# Minibinder substitutions against the R1A-3 NB-ARC domain

The target was the NB-ARC domain of putative late blight resistance protein homolog R1A-3 from Solanum demissum.

Target sequence: RMNEEIVGFEDVIENLRKKLLSETKGQDVISIHGMPGLGKTTLANRLYSDRSVVSQFDICAQCCVSQVYSYKDLLLSLLRDAIGDESGSRELPDNELADMLRKTLLPRRYLILVDDVWDNSAWDDLRGCFPDVNNRSRIILTTRHHEVAKYASVHSDPLHLRMFYEDESWKLLEKKVFGEQSCSPLLKDVGLRIAKLCGKLPLSIVFVAGTLSEMEKEVEC

Starting binder sequence: QLLSSMKIMHRFLLSALKNRKDPEAEALKQRHRDLLREIEAAEAAGDDDEEREESLMRGTQAAIMDTAMYFANQ

Modelled complex:
Amino acid sequence: RMNEEIVGFEDVIENLRKKLLSETKGQDVISIHGMPGLGKTTLANRLYSDRSVVSQFDICAQCCVSQVYSYKDLLLSLLRDAIGDESGSRELPDNELADMLRKTLLPRRYLILVDDVWDNSAWDDLRGCFPDVNNRSRIILTTRHHEVAKYASVHSDPLHLRMFYEDESWKLLEKKVFGEQSCSPLLKDVGLRIAKLCGKLPLSIVFVAGTLSEMEKEVEC
Amino acid sequence: QLLSSMKIMHRFLLSALKNRKDPEAEALKQRHRDLLREIEAAEAAGDDDEEREESLMRGTQAAIMDTAMYFANQ
């Protein structure tokens, strides 16, 4: 469910955009950490697909690590995005795939998204493929773990993703339940209580909103 | 009024889980039922204990989050 449109975090997005587009010449790792349900992946994907960001990079690639991963699958995912052809690549040794990726990235300003890193060893497995040649290449990394974010950080401090503000929680709920239609004042009070019960967590809000939309056919309130 | 909203939410999520039979879904249903019973008991007692209400609120929030994670992982 990583493709949910994010509402909120406009201040965070602008701050991260500035870091991605900064004049720091070396490779920089922009790490985002926080508890599950905050929308780290959605936020990272919004930046990764932001036209003003993407247009500044020669090549963009991403992979999702997750708790259980195959190093070969991560390399193939990155190579697919970077060069588009992976049909015979699975038969190649991992070191050959890693070398291909490194050589592809070396002459180019790249933007890499590494999503859902669980430990330092996963980052260690991948970072050797990402050459640093002072061309302002950038890596976005998401993790639940502060220690991973700190370990991977180079120039920028890790970003601890905050919880939604109350108005952001309501705005997301309103959009998911009513779309572009305004909510009546009477329903707003109930909606604010629902948002509070969701703990200001975007995942909980999206889930409850989706279920409420289905319920309007089955339960009269 | 907060207790009433919690009751509605637990009943709602029990309905959403109704047709799921795997062990994780059954554990979630039991958590919702247990919280619902505690909320109903607090409501029946006319209890103004802010600490009890806050504990139920936190338990409800955790149950909602875990239920959302369950469906997201499906």

All structures and effects on binding were computed, and none was tested by experiment.

## Step 1: L13→V

The substitution L13→V, in the binder's first helix, left predicted binding about the same. Leucine had rested against target F207, but the valine variant could not be placed reliably, so its contacts offered no explanation. The starting design remained the current lead.

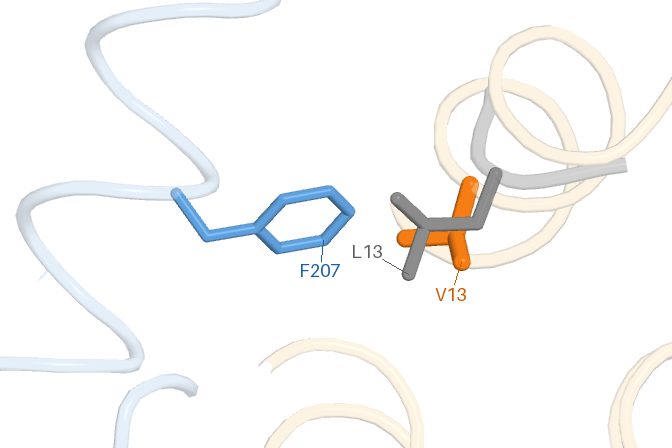
L13→V beside target F207, with the old side chain in gray, the new one in orange and the target in blue. Here and below, any dashes link polar atoms that lie close in one sampled model; the text goes by what most predictions agree on, which may be fewer bonds.

## Step 2: M6→V

With M6→V in helix 1, the design ranked lower, and the substitution was dropped. Methionine had only grazed target L197, and the variant's position on the target was uncertain. Valine is shorter and less favorable in a helix, either of which may have mattered.

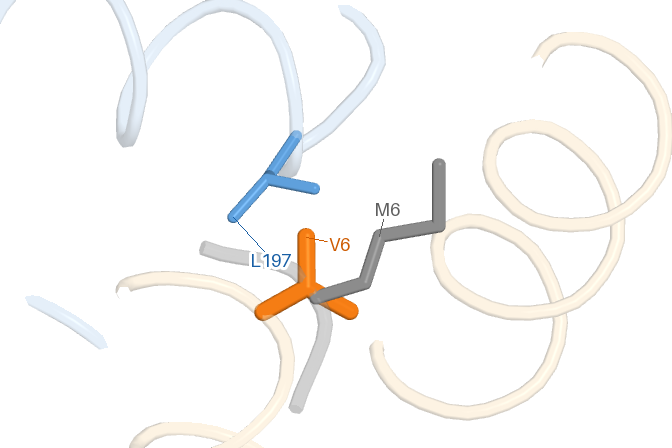
M6→V beside target L197.

## Step 3: I64→S and A68→D

Combining I64→S and A68→D in helix 3 weakened predicted binding, and neither was kept. Binder I64 had lain against target L197, and binder A68 against target L203 and F207. No dependable bound arrangement emerged for the variant. A hydroxyl and a charge were probably poor partners for this nonpolar surface, although their separate effects were unknown.

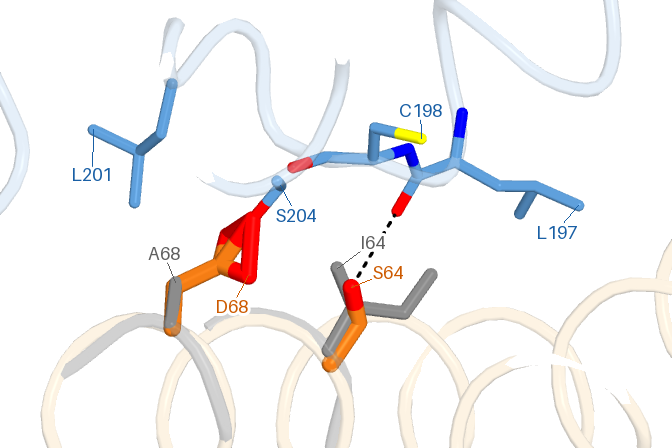
I64→S and A68→D with target L197, C198, L201 and S204, the old binder superimposed on the new pose.

## Step 4: M65→A

The modelled interface improved with M65→A in helix 3, making this variant the current lead. Methionine had leaned on target L201, whereas alanine only brushed target L201 and S204. One turn along the helix, binder M69 gained contact with target P36. Removing a bulky side chain may have let the helix settle better against the target's loops.

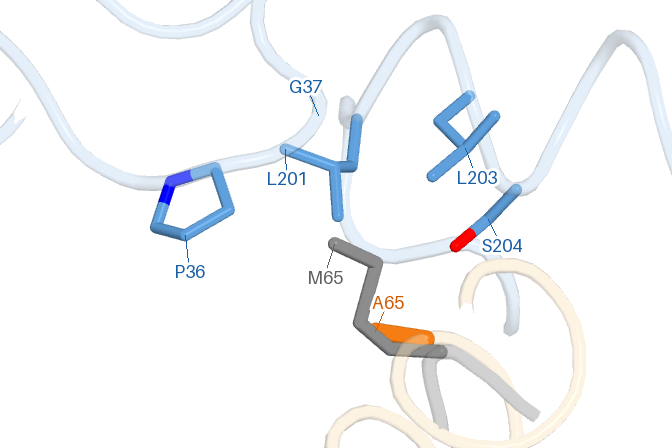
M65→A among target P36, G37, L201, L203 and S204.

## Step 5: F12→W

F12→W in helix 1 made no appreciable difference to the ranking and was not adopted. Both rings met target L212 and M215, but tryptophan exchanged contact with target T211 for E220. Binder L2 and M6 gained contact with target L197 while binder M9 lost it, so the larger ring seemed to redistribute the packing without a net benefit.

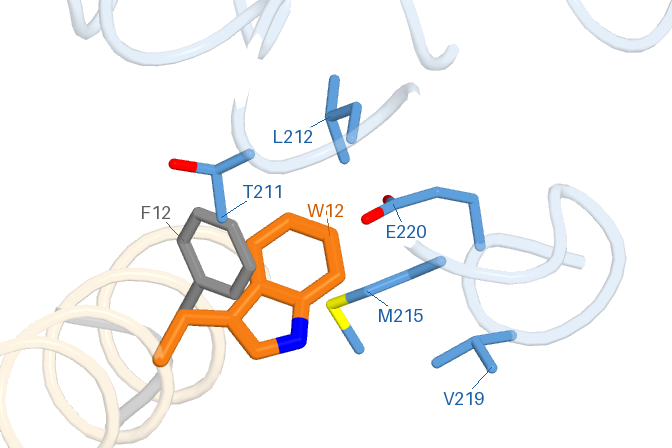
F12→W with target T211, L212, M215, V219 and E220.

## Step 6: Q1→S and I64→V

Pairing Q1→S at the binder's N-terminus with I64→V in helix 3 left predicted binding essentially unchanged, and the current lead stood. Neither residue at position 1 held a consistent target contact. At position 64, isoleucine's packing against target L197 gave way to light touches on target L197, C198, S204 and V208. Binder M57 also lost target K196, and binder M69 lost target P36. These losses did not explain the level outcome.

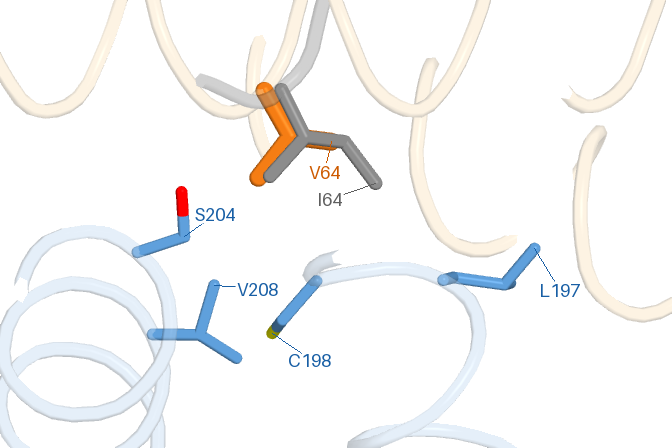
I64→V with target L197, C198, S204 and V208.

## Step 7: Q1→D and L13→G

The variant carrying Q1→D and L13→G was expected to be a stronger binder and became the current lead. The terminal aspartate made slight contact with the oppositely charged target R193, while glycine in helix 1 gave up leucine's contact with target F207. Binder L2 and M6 gained packing against target L197, which binder I64 lost, and binder F12 reached target V208. Glycine usually destabilizes helices, but here helix 1 may have found a better seat. Neither substitution could be credited alone.

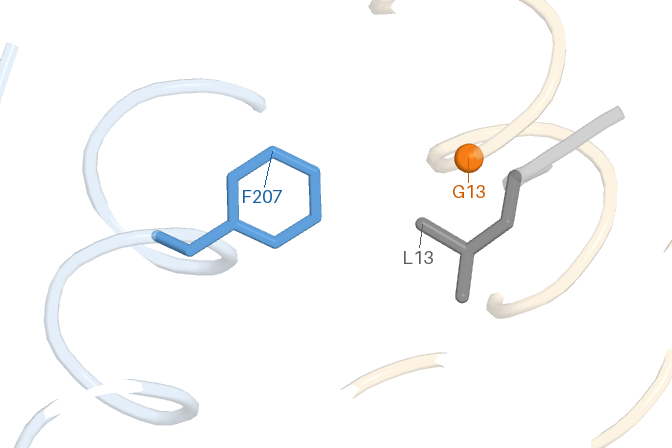
L13→G beside target F207.

## Step 8: D1→N, L2→M and F71→Y

Predicted binding was stronger with D1→N, L2→M and F71→Y, and all three were carried forward. Asparagine, like aspartate, only skimmed target R193. In helix 1, methionine kept leucine's contact with target L197 and also lay along target R193. In helix 3, tyrosine met target F207 as phenylalanine had, and binder M57 gained contact with target L197. Methionine's longer reach was a plausible contributor, though it was never tested separately.

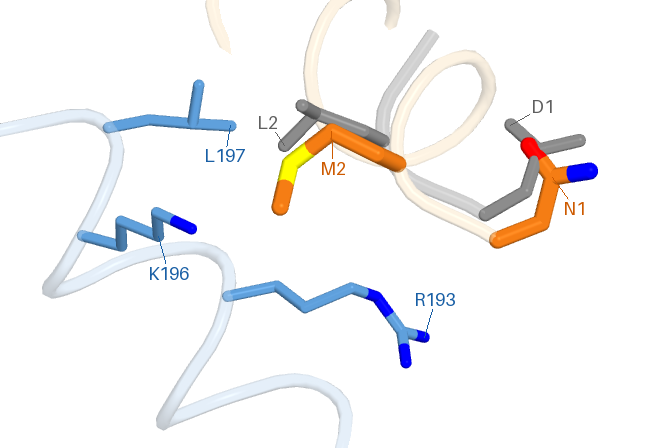
D1→N and L2→M near target R193, K196 and L197.

## Step 9: A16→K

A16→K in helix 1 ranked level with the current lead and was set aside. Lysine preserved alanine's contact with target F207 and added a salt bridge to target E214. However, binder S5 lost its hydrogen bond to target R193, and binder I64 lost contact with target F207. Those losses may have offset the ion pair, or the pair may have been worth little, as is common where water competes.

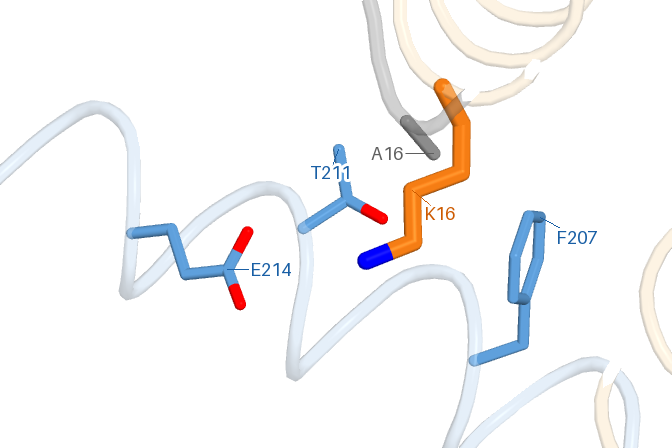
A16→K with target F207, T211 and E214.

## Step 10: S5→A and I64→V

The modelled interface deteriorated when S5→A in helix 1 was combined with I64→V in helix 3, so both were discarded. Serine had packed against target R193 and hydrogen-bonded to it, while alanine made only glancing contact with target R193 and L197. Valine lost isoleucine's contact with target F207 and just reached target S204 and V208. Binder M2 also came away from R193. Since I64→V had been tolerated in step 6, the missing hydroxyl was a reasonable suspect, but that earlier background was different.

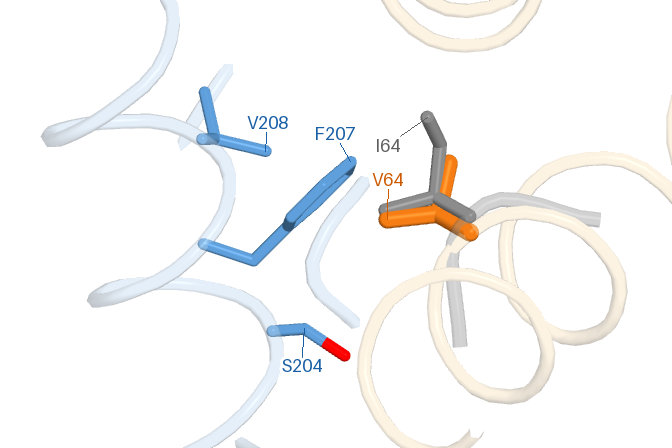
I64→V with target S204, F207 and V208.

## Step 11: S5→T

Predicted binding held steady with S5→T, and the current lead kept its serine. Threonine retained both the hydrogen bond and the packing with target R193, adding contacts with target I194 and L197. There appeared to be room for its extra methyl group, but no clear reward for it.

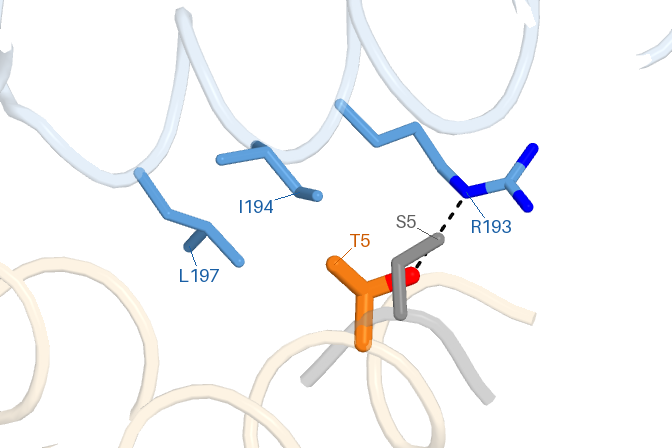
S5→T with target R193, I194 and L197.

## Step 12: A16→M and M57→F

A16→M in helix 1 and M57→F in helix 3 produced a design expected to be a far weaker binder, which was not pursued. Binder A16 had sat against target F207, and binder M57 against target K196 and L197. The variant could not be positioned with confidence. Position 16 had already accepted a long lysine, which suggested that the rigid ring at 57 fitted poorly, but neither substitution was isolated.

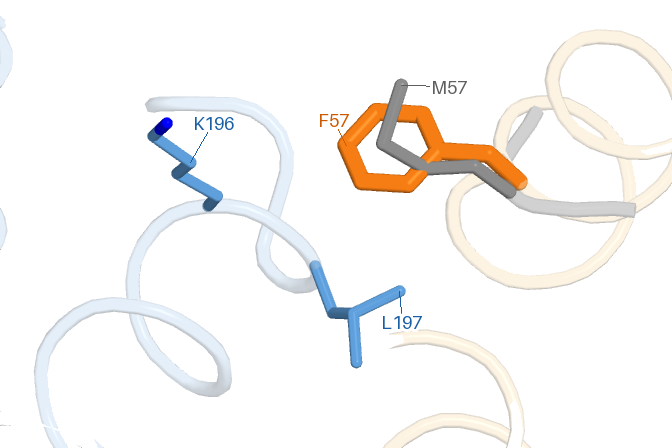
M57→F beside target K196 and L197.

## Step 13: S5→V

The S5→V variant ranked lower, leaving the current lead in place. Valine contacted target R193, I194 and L197, as the similarly shaped threonine had, but lacked the hydroxyl through which serine bonded to R193. Binder I64 also lost contact with target F207. In this background, the added nonpolar contact apparently failed to cover those losses.

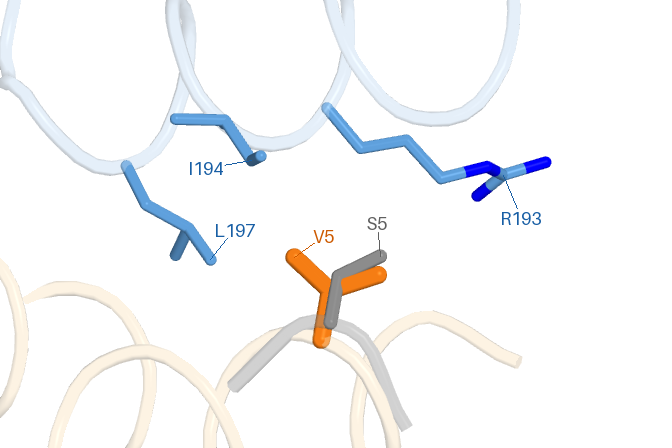
S5→V with target R193, I194 and L197.

## Step 14: S5→D

Predicted binding was weaker with S5→D, which was not retained. Aspartate stayed against target R193 and replaced serine's hydrogen bond with a salt bridge. Meanwhile, binder M2 lost its packing with target R193 and L197, and binder M6 lost L197 too. The charge pair seemed to come at the expense of the nonpolar contacts around it.

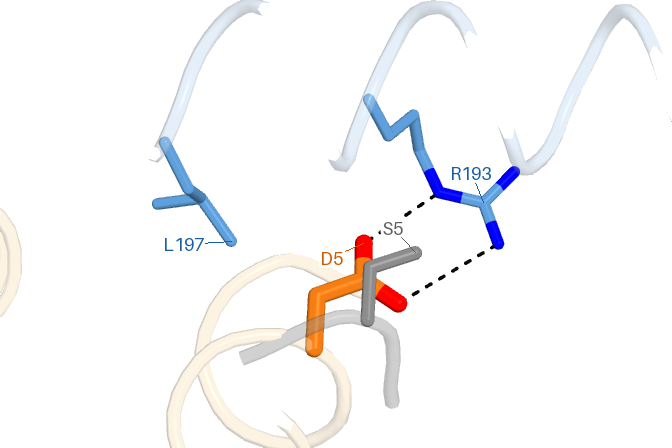
S5→D beside target R193 and L197.

## Step 15: F12→M

F12→M in helix 1 ranked slightly higher and gave a new current lead. Methionine touched the same target residues as phenylalanine: V208, T211, L212 and M215. A flexible chain may have fitted that patch a little more easily, but the contacts themselves did not account for the small gain.

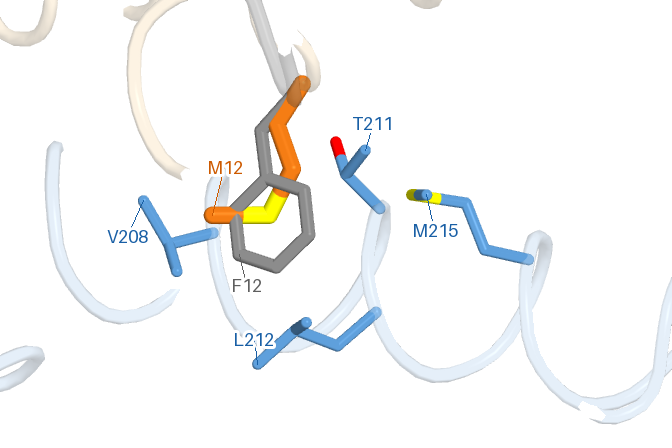
F12→M with target V208, T211, L212 and M215.

## Step 16: S5→V

Repeated on the current lead, which now carried M12, S5→V left predicted binding about the same and was not kept. Valine again traded the hydrogen bond to target R193 for packing with target R193, I194 and L197. This time binder T60 gained contact with target L197, perhaps in compensation. The contrast with step 13 suggested that the hydroxyl's value depended on the rest of the interface.

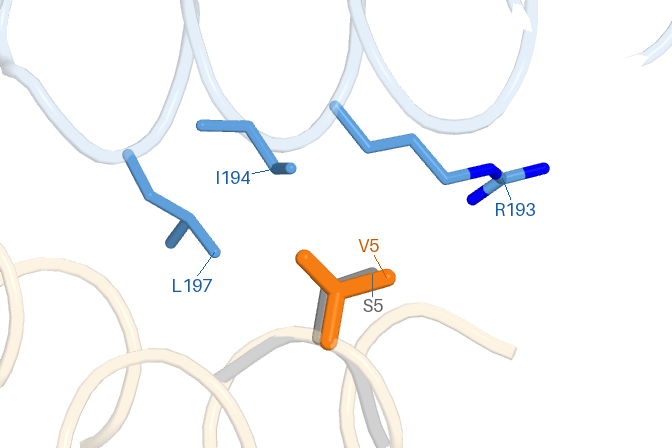
S5→V beside target R193, I194 and L197.

## The resulting design

The best design was the one from step 15, carrying Q1→N (by way of aspartate), L2→M, F12→M, L13→G, M65→A and F71→Y. It ranked far higher than the start, and its interface was predicted with moderate confidence.

Final binder sequence: NMLSSMKIMHRMGLSALKNRKDPEAEALKQRHRDLLREIEAAEAAGDDDEEREESLMRGTQAAIADTAMYYANQ

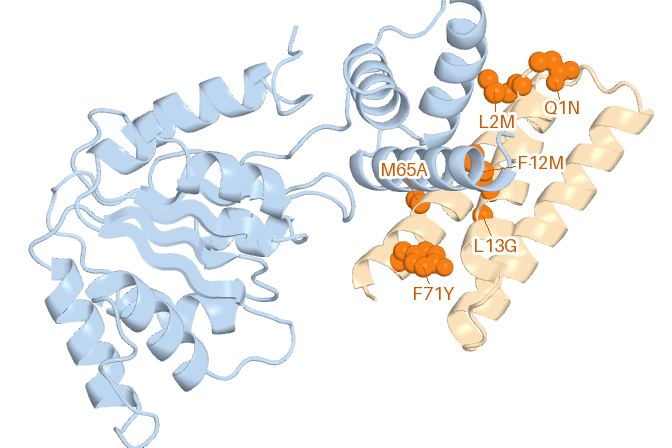
The whole final complex, with the target in pale blue, the binder in pale orange and side chains that differ from the start as orange spheres.

## What the predictions favored

The predictions favored a largely nonpolar face built from binder helices 1 and 3. Flexible methionines at binder positions 2, 6, 9 and 57 gathered around target L197. Binder M12 covered target V208, T211, L212 and M215, a patch where aromatic side chains did nearly as well. Target F207 was met by binder A16, T67, A68 and Y71, and target L203 by binder A68, M69 and A72, with M69 also reaching target P36. Small residues had their place: alanine was preferred to methionine at binder position 65, and glycine at 13 was part of a favorable pair.

Polar contacts complemented this packing, with hydrogen bonds from binder Q61 to the backbone of target K196 and from binder S5 to target R193. Serine or threonine suited position 5, while valine was at best neutral there.

The predictions argued against valine at binder position 6, aspartate at 5, the polar pair I64→S and A68→D, and especially A16→M combined with M57→F. They also gave no reason to add salt bridges at the cost of existing contacts.